Side-chain substitutions in a minibinder against chorismate mutase/prephenate dehydratase

The target was a bacterial bifunctional chorismate mutase/prephenate dehydratase: MANPIEELRREINDLDKKMVELLNQRAALAGKIGEIKKSQGQGAYDPKREKEIYHHILSLNEGPLSKEALLNIYREVMSGMLVLEKEVKVAFLGPPGTFSHSAAKGKFGSSVEFTPARTIEDVFVLVTREKVDYGVVPIESSSGGGVVDTMDMFMDYDVKVTAEVLLPVHHNLLSRSPREEIKKIYSKPEALAQCREYLAANFPLAELISTASTTEAAQIASKEDGRAAIASAEAASLYEIPLLEAEIEDSPQNLTRFFVLGKQPSQPTGNDKTSIMFSIKDEVGALCEMLLPFKEHHINLTRIESRPSRRRPWDYNFFVDLEGHREDRRVKAALAELQTKCQYLQVLGSYPKARPLEER

The starting design, and so the first lead, was an 86-residue minibinder: SFKEKMEEFLEFLKEVYEKYKDKFTEEQKREYQELMKELEKIIESGSMEKFRKFQHKLEHIFMKLPISLDDLIEALMFIVEIEKFQ

Backbone model:
């Protein structure tokens, strides 16, 4: 009896052999590149090269793999190669299964060592003391506000922003029980609020219980029937709890922005952002005067946020994201003018402009 | 005059709204429309104290809107000019 499936499986096995050989040839080259970078004092992670590689592999794709599938596969290839260049450790705001964890994994792939930190400040400390190579911290929440703790830490720690990550945030209903048996639904207050309409329509009688993290909620729901959690798909996988319904958030346009912190600057890519922080006196016209150099040099700003200074009650700190790299002629000129007008200016970093991480 | 400058500012805000409304979220549209209505009331009252509270609200909203730097700076310049009247 002919078995056409077995014949196709043999052909796949032959292709797999060739693919493994090619991957190890690529790995040997990554190892050699890692040795050269070490002798030159360079870090292993190269955001510009990463962007070039992804662009190149997409240009090679003729199907039937989708662009999204190919990018996901190559992220793991790149992750595996990166650790051959240098053992790479990445801290993130814990606990495991949070959106910060998802952003870190989505950026660096699964081959790097991830270390959960208890606070945003702990991530900054780990990077500053070089206990990890990179840190991933939230900077802009789905609610549209800046993350105060992250912004404040740049006042106290000399770390650089080497990349950004844009994570689509989706809330999911996790439970080991059928929908009709769910009596208690756990999550962070923010997640419960972002799913309020869904919960009112679908679980009007369920008790809504606040937890310190969505991960804690997932753990609680996994241990007893009649419980559900609102959490990430990462949490469902990590804590082995069924995902009953995906993407239950009331607003489908939830992006959370994260910074990748490091000690090394990023090189220009031609499509970059720069984040800066400066202080000004609280007086009429000061902000307008600080923004004029950017207008005069035709620099687009993508974010402006202010905070009162912790150190001086009459001063405001402004966090500004702009399009361009600090080494671009126009940006350099604008920053030089700003430096003469403000009390304090810090360039937090220049980094490639990110696209949202691919969703499945 | 003070009132005339605020009326010019309101017209500027209306122009910016029409230029960018398709880029605003529904929440941003709502906040912007409330901002314009609040300025209308301030124009009728002539209260500089209410204008100063409005000013802070406007700056917070405008910094987050998907508008050009030119339009943001022009809005800030209106605030500076109006504050000169005290």
């Amino acid at each position: 009896m002919a078995n056409p499936i077995e014949e196709l499986r043999r052909e796949i096995n032959d292709l797999d052999k060739k693919m493994v050989e090619l991957l190890n040839q690529r790995a040997a080259l990554a190892g050699k590149i890692g040795e050269i970078k070490k002798s030159q004092g360079q870090g292993a992670y190269d955001p510009k090269r990463e962007k070039e590689i992804y662009h190149h592999i997409l240009s090679l794709n003729e199907g039937p793999l989708s662009k999204e599938a190919l990018l996901n596969i190559y992220r793991e290839v790149m992750s595996g190669m990166l650790v051959l260049e240098k053992e790479v450790k990445v801290a993130f705001l814990g606990p495991p299964g949070t959106f910060s964890h998802s952003a870190a994994k989505g950026k660096f792939g699964s081959s790097v060592e991830f270390t959960p930190a208890r606070t945003i400040e702990d991530v900054f400390v780990l990077v500053t003391r070089e206990k990890v190579d990179y840190g991933v911290v939230p900077i802009e929440s789905s609610s549209g506000g800046g993350v105060v703790d992250t912004m404040d830490m740049f006042m106290d720690y000399d770390v650089k922003v080497t990349a950004e990550v844009l994570l689509p945030v989706h809330h999911n209903l996790l439970s080991r029980s059928p929908r009709e048996e769910i009596k208690k639904i756990y999550s962070k207050p923010e997640a419960l609020a972002q799913c309020r309409e869904y919960l009112a329509a679908n679980f009007p009688l369920a008790e809504l219980i606040s937890t310190a993290s969505t991960t804690e909620a997932a753990q609680i729901a996994s241990k007893e029937d009649g419980r559900a959690a609102i959490a990430s798909a990462e949490a469902a996988s990590l804590y082995e709890i069924p995902l009953l319904e995906a993407e239950i958030e009331d607003s489908p346009q939830n992006l959370t922005r994260f910074f990748v912190l490091g000690k090394q600057p990023s090189q220009p890519t031609g499509n970059d952002k720069t984040s800066i922080m400066f202080s000004i006196k609280d007086e009429v016209g000061a902000l307008c005067e600080m923004l004029l150099p950017f207008k005069e040099h035709h620099i687009n700003l993508t974010r402006i946020e202010s905070r009162p200074s912790r150190r001086r009650p009459w001063d405001y700190n402004f966090f500004v994201d702009l399009e361009g790299h600090r080494e671009d002629r126009r940006v350099k000129a604008a920053l030089a003018e700003l430096q003469t007008k403000c009390q304090y200016l810090q360039v937090l970093g220049s980094y490639p402009k990110a696209r949202p991480l691919e969703e499945r | 005059s003070f009132k005339e400058k605020m009326e010019e500012f309101l017209e500027f805000l209306k122009e910016v709204y029409e230029k960018y409304k398709d880029k605003f979220t529904e929440e941003q549209k709502r906040e912007y429309q409330e901002l314009m209505k609040e300025l209308e009331k301030i124009i009728e009252s002539g209260s500089m104290e209410k204008f100063r509270k409005f000013q802070h609200k406007l700056e917070h909203i405008f910094m987050k809107l998907p508008i050009s730097l030119d339009d943001l700076i022009e809005a800030l310049m209106f605030i500076v000019e109006i504050e000169k009247f005290q």

The site combined a target helix bearing L287, C288, L291, L292, F294 and K295 with nearby loop residues, including V284 and L301, and a strand bearing I304. The binder met this largely hydrophobic surface with its third and fourth helices. All structures and binding effects described here were computed, not measured.

The first variant combined K64T in the binder's third helix with L69Q and L76F in its fourth. K64 had no stable partner, L69 lay against target F294, K295 and L301, and L76 against target L287 and C288. Predicted binding was weaker, and the starting design was kept. The variant could not be placed reliably on the target. Altering the leucines may have spoiled their hydrophobic fit, but no single substitution could be blamed.

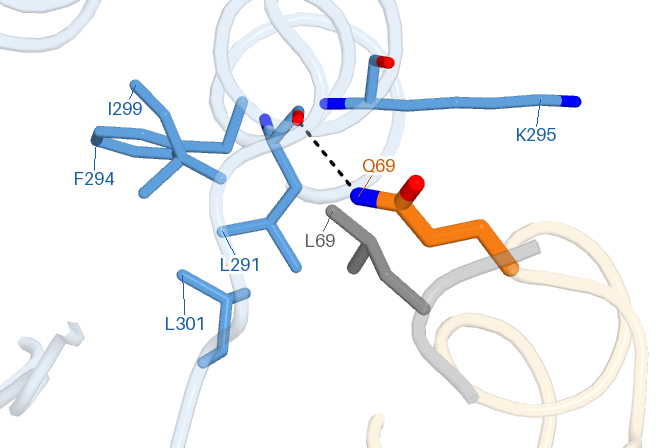
Binder L69Q is shown near target F294, K295 and L301, with the old side chain gray, the new one orange and target residues blue. Each close-up shows one of several predicted models, with close polar atoms joined by dashes; a bond that most other predictions lack is treated as absent in the text.

Next came E83M, where the fourth helix touched target V284, and F85M, at a loop position without lasting target contact. The pair was computed to be favorable and entered the current lead. M83 still touched V284, while M85 found no partner. Methionine probably suited the nonpolar valine better than a charged glutamate had, although the two substitutions were not tested separately.

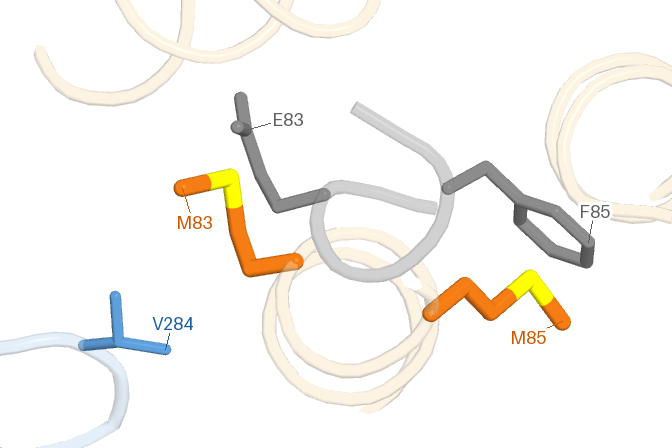
Binder substitutions E83M and F85M appear with target V284.

L76K put a lysine in place of the leucine resting on target L287 and C288. This variant was predicted to bind much more weakly and was dropped. No dependable model of the complex emerged. A likely cause was the cost of stripping water from a charged group to set it against nonpolar side chains.

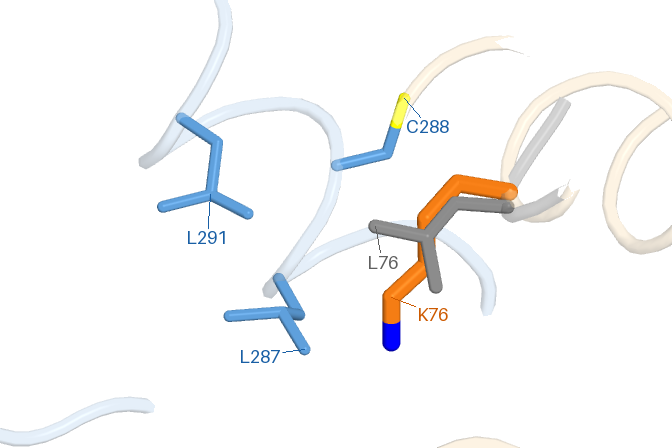
Binder L76K is overlaid on the earlier design's pose, beside target L287, C288 and L291.

In the third helix, M63I replaced a methionine that reached target L287, I304 and F318 in the current lead. Predicted binding was stronger, and the substitution was carried forward. Of those partners, I63 retained only I304, so the contacts did not explain the gain. One possibility is that the stiffer isoleucine had less freedom to lose on binding.

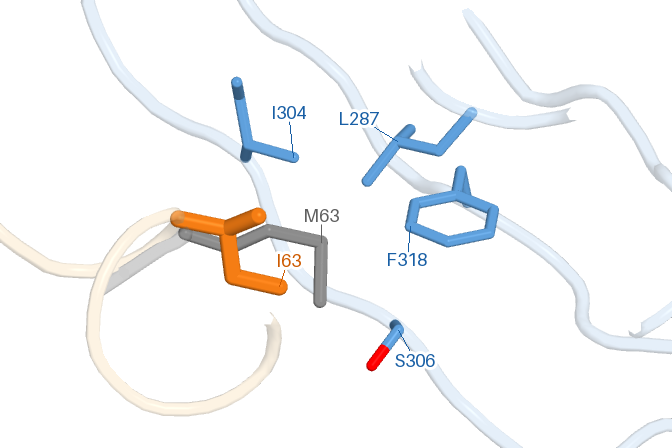
Binder M63I is drawn among target L287, I304, S306 and F318.

The following variant joined E59Q in the third helix to M77R and V80D in the fourth. E59 had no persistent contact, M77 grazed target C288 and L292, and V80 just reached target V284 and G285. The combination was predicted to bind more tightly and became the current lead. D80 settled against V284 and G285 and formed a hydrogen bond to the G285 backbone, while binder K84 gained contact with V284. Q59 brushed target L287, and R77 sat near the like charge of target K295. Better engagement of the loop may have outweighed that repulsion, though the gain could be assigned only to the set.

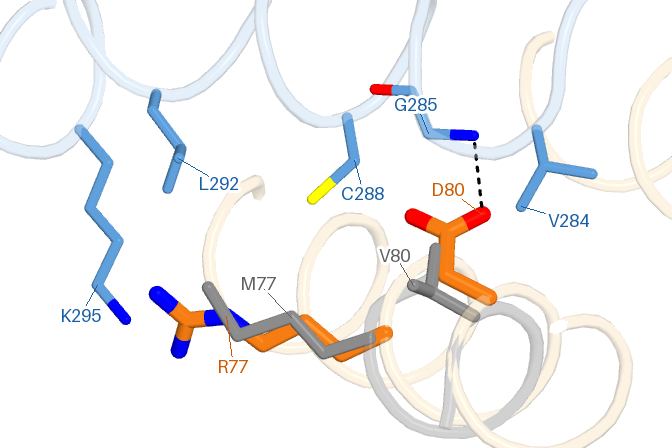
Binder V80D and M77R are shown with target V284, G285, C288, L292 and K295.

I73V shortened a fourth-helix side chain that lay across target L291, L292 and K295. The substitution was computed to be unfavorable, so isoleucine stayed. V73 reached only K295, and binder K84 lost its contact with target V284. Valine is just one carbon smaller, but that carbon apparently mattered for reaching the target's leucines.

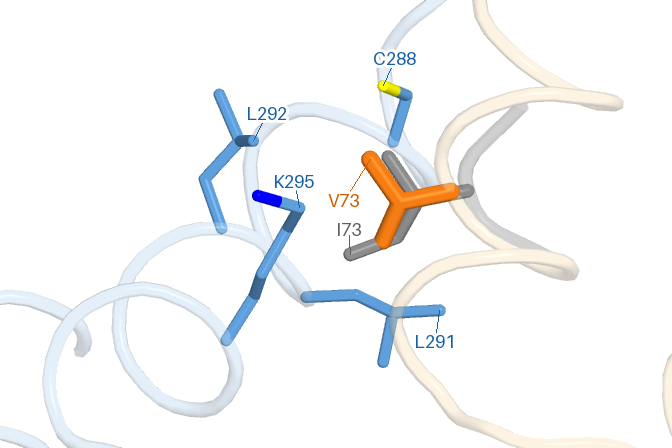
Binder I73V is seen beside target L291, L292 and K295.

K64E, I73K and K84W were then tried together. In the current lead, K64 lightly touched target I304 and E305, I73 met L291, L292 and K295, and K84 leaned on V284. Predicted binding was far weaker, and all three were discarded. The binding arrangement was uncertain, but lysine at 73 would have brought a charge to the target's leucines and K295, and glutamate at 64 might have repelled target E305. The bulky tryptophan could also have contributed.

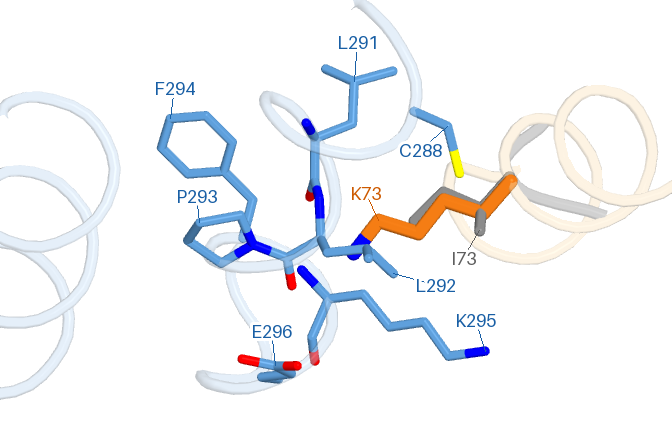
Binder I73K is superimposed on the earlier design's pose, near target L291, L292 and K295.

M83I exchanged the methionine beside target V284 for a branched hydrophobic residue. Predicted binding was essentially unchanged, and the current lead kept M83. Isoleucine made the same contact, suggesting that this position tolerated different nonpolar shapes.

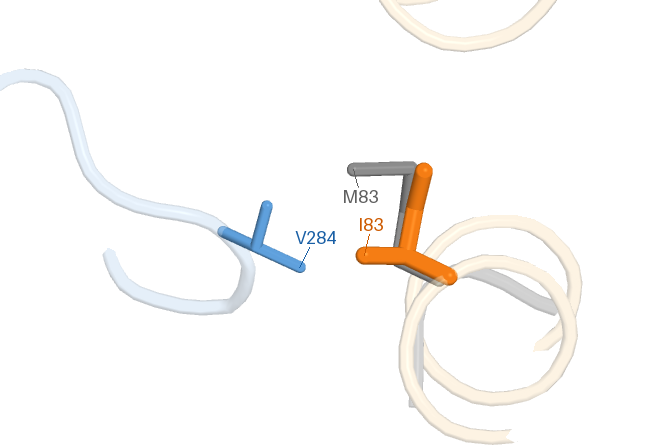
Binder M83I is shown next to target V284.

Another variant paired L69K with D80E. L69 was nestled among target L291, F294, K295 and L301, while D80 lay against V284 and hydrogen-bonded to the G285 backbone. The pair was computed to be strongly unfavorable and was not kept. With no trustworthy placement of the binder, the cause remained open: lysine may have put a charge into a hydrophobic patch, and the longer glutamate may have misaligned the hydrogen bond.

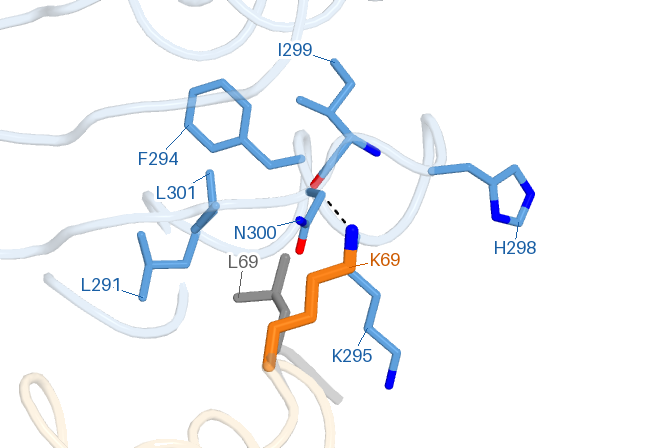
Binder L69K appears amid target L291, F294, K295 and L301.

L69M changed that same leucine alone, presenting methionine to target L291, F294, K295 and L301. The variant was predicted to bind far more weakly, leaving the current lead in place. M69 touched only L301, and binder D80 lost its hydrogen bond to target G285. Hydrophobicity alone thus seemed insufficient here. Leucine's branched shape may have seated the whole fourth helix, which would account for an effect three turns away.

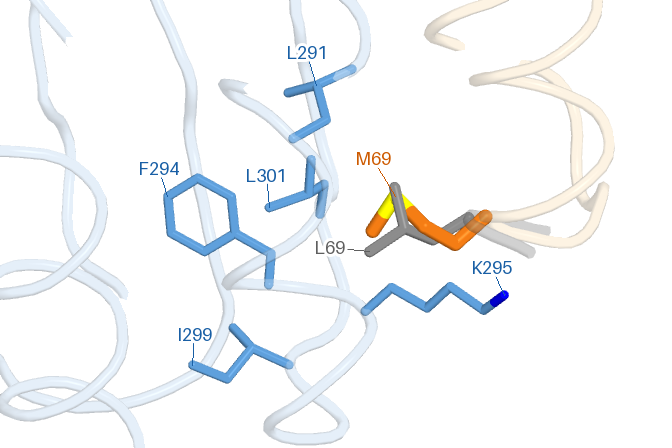
Binder L69M is drawn with target L291, F294, K295 and L301.

L76H introduced histidine where leucine contacted target L287 and C288. Predicted binding was much weaker, and L76 was retained. The variant had no reliably modelled position on the target. Like lysine before it, the polar ring was probably a poor match for this nonpolar spot, and its flat shape may also have fitted badly.

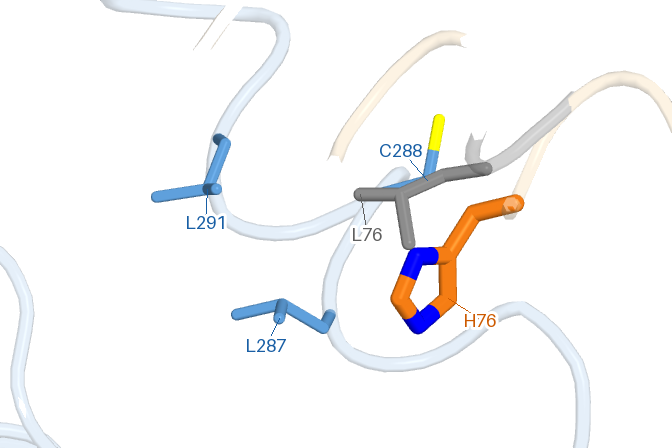
Binder L76H is shown by target L287, C288 and L291.

Q55Y placed tyrosine at a third-helix position where glutamine had made no consistent target contact. The substitution was computed to be favorable and joined the current lead. Y55 rested against target V284, and the neighboring binder residue H56 now touched target D282 and Y316, forming a hydrogen bond with D282. Binder L69 lost contact with target L291. The aromatic ring probably extended the interface and helped bring H56 within reach of its partners.

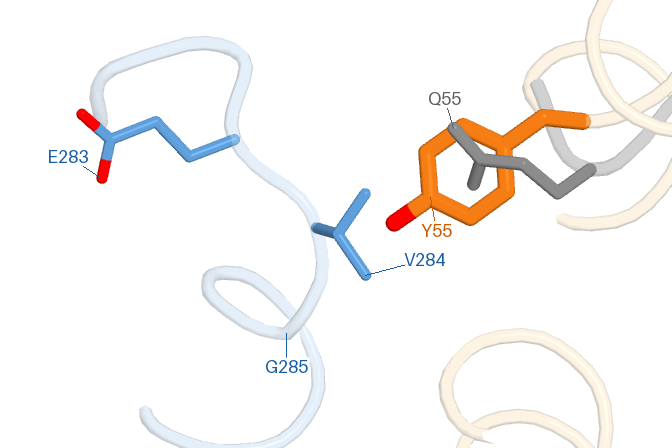
Binder Q55Y appears alongside target E283, V284 and G285.

L69G, L76Y and K84E were combined along the fourth helix. L69 had been touching target F294, K295 and L301, L76 had covered L287 and C288, and K84 had met V284. This variant was predicted to bind much more weakly and was set aside. Its complex could not be modelled with confidence. Glycine removes the side chain and tends to destabilize helices, tyrosine adds bulk and a polar hydroxyl, and K84E reverses a charge, so any of the three could have contributed.

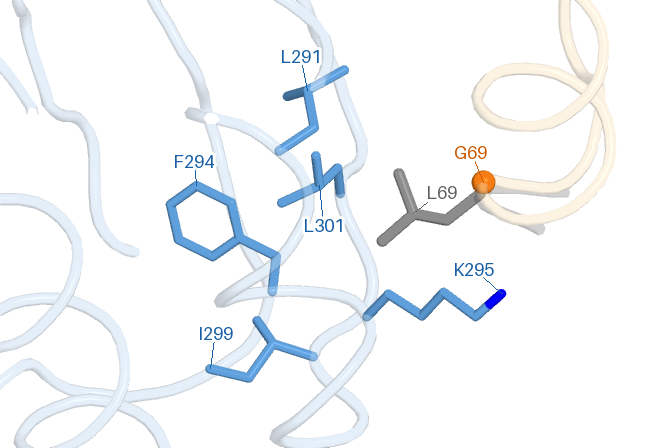
Binder L69G is laid onto the earlier design's pose, facing target F294, K295 and L301.

I73F put an aromatic ring in place of the isoleucine spanning target L291, L292 and K295. Predicted binding was weaker, and the current lead stood. F73 touched target C288, L292 and K295, but both it and binder L72 lost L291. Binder R77 was no longer near the like charge of K295, yet this apparently did not compensate. Valine and phenylalanine had both given up L291, suggesting that isoleucine's size and shape suited this position.

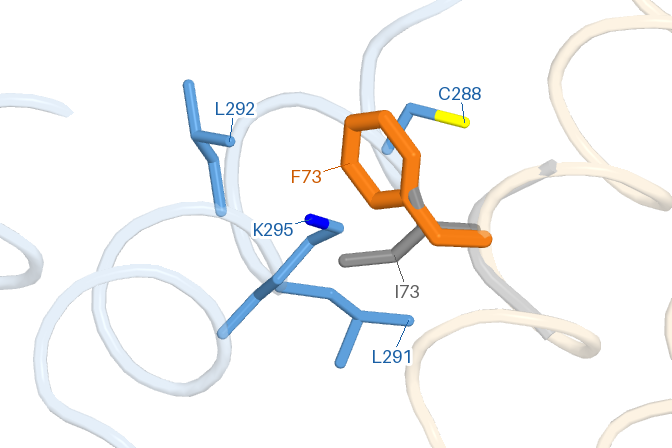
Binder I73F is shown among target C288, L291, L292 and K295.

The best design overall carried Q55Y, E59Q, M63I, M77R, V80D, E83M and F85M. It was predicted to bind far more tightly than the starting design, and its interface was modelled with confidence.

Its sequence was: SFKEKMEEFLEFLKEVYEKYKDKFTEEQKREYQELMKELEKIIESGSMEKFRKFYHKLQHIFIKLPISLDDLIEALRFIDEIMKMQ

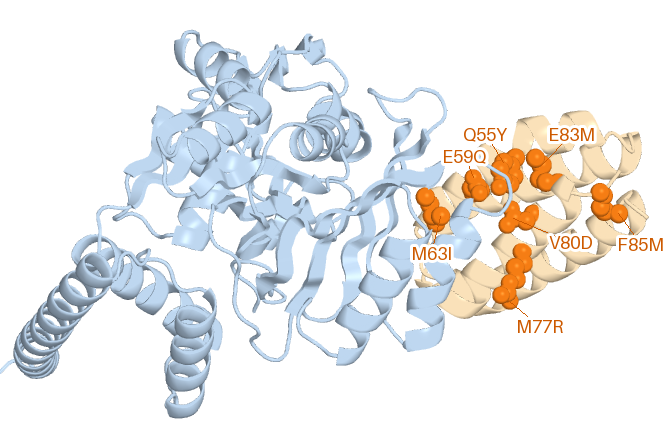
The whole final complex is shown with the target pale blue, the binder pale orange and the side chains that differ from the start as orange spheres.

Taken together, the predictions favored a binder that laid branched hydrophobic side chains, L69, I73 and L76, along the target helix from L287 to K295. In the best design, I63 extended this surface to target I304, while K64 and D70 formed salt bridges with target E305 and K295, respectively. Around target V284, the predictions favored tyrosine at 55, with H56 hydrogen-bonded to target D282, and accepted methionine or isoleucine at 83. Aspartate at 80 supplied a hydrogen bond to the target's G285 backbone, although its benefit was never isolated.

The changes to avoid were at binder positions 69, 73 and 76, where every variant tried had weaker predicted binding. That included charged or polar replacements, but also the hydrophobic L69M, I73V and I73F. The predictions therefore favored preserving the shapes of these central side chains and adding contacts at the target loop beside them.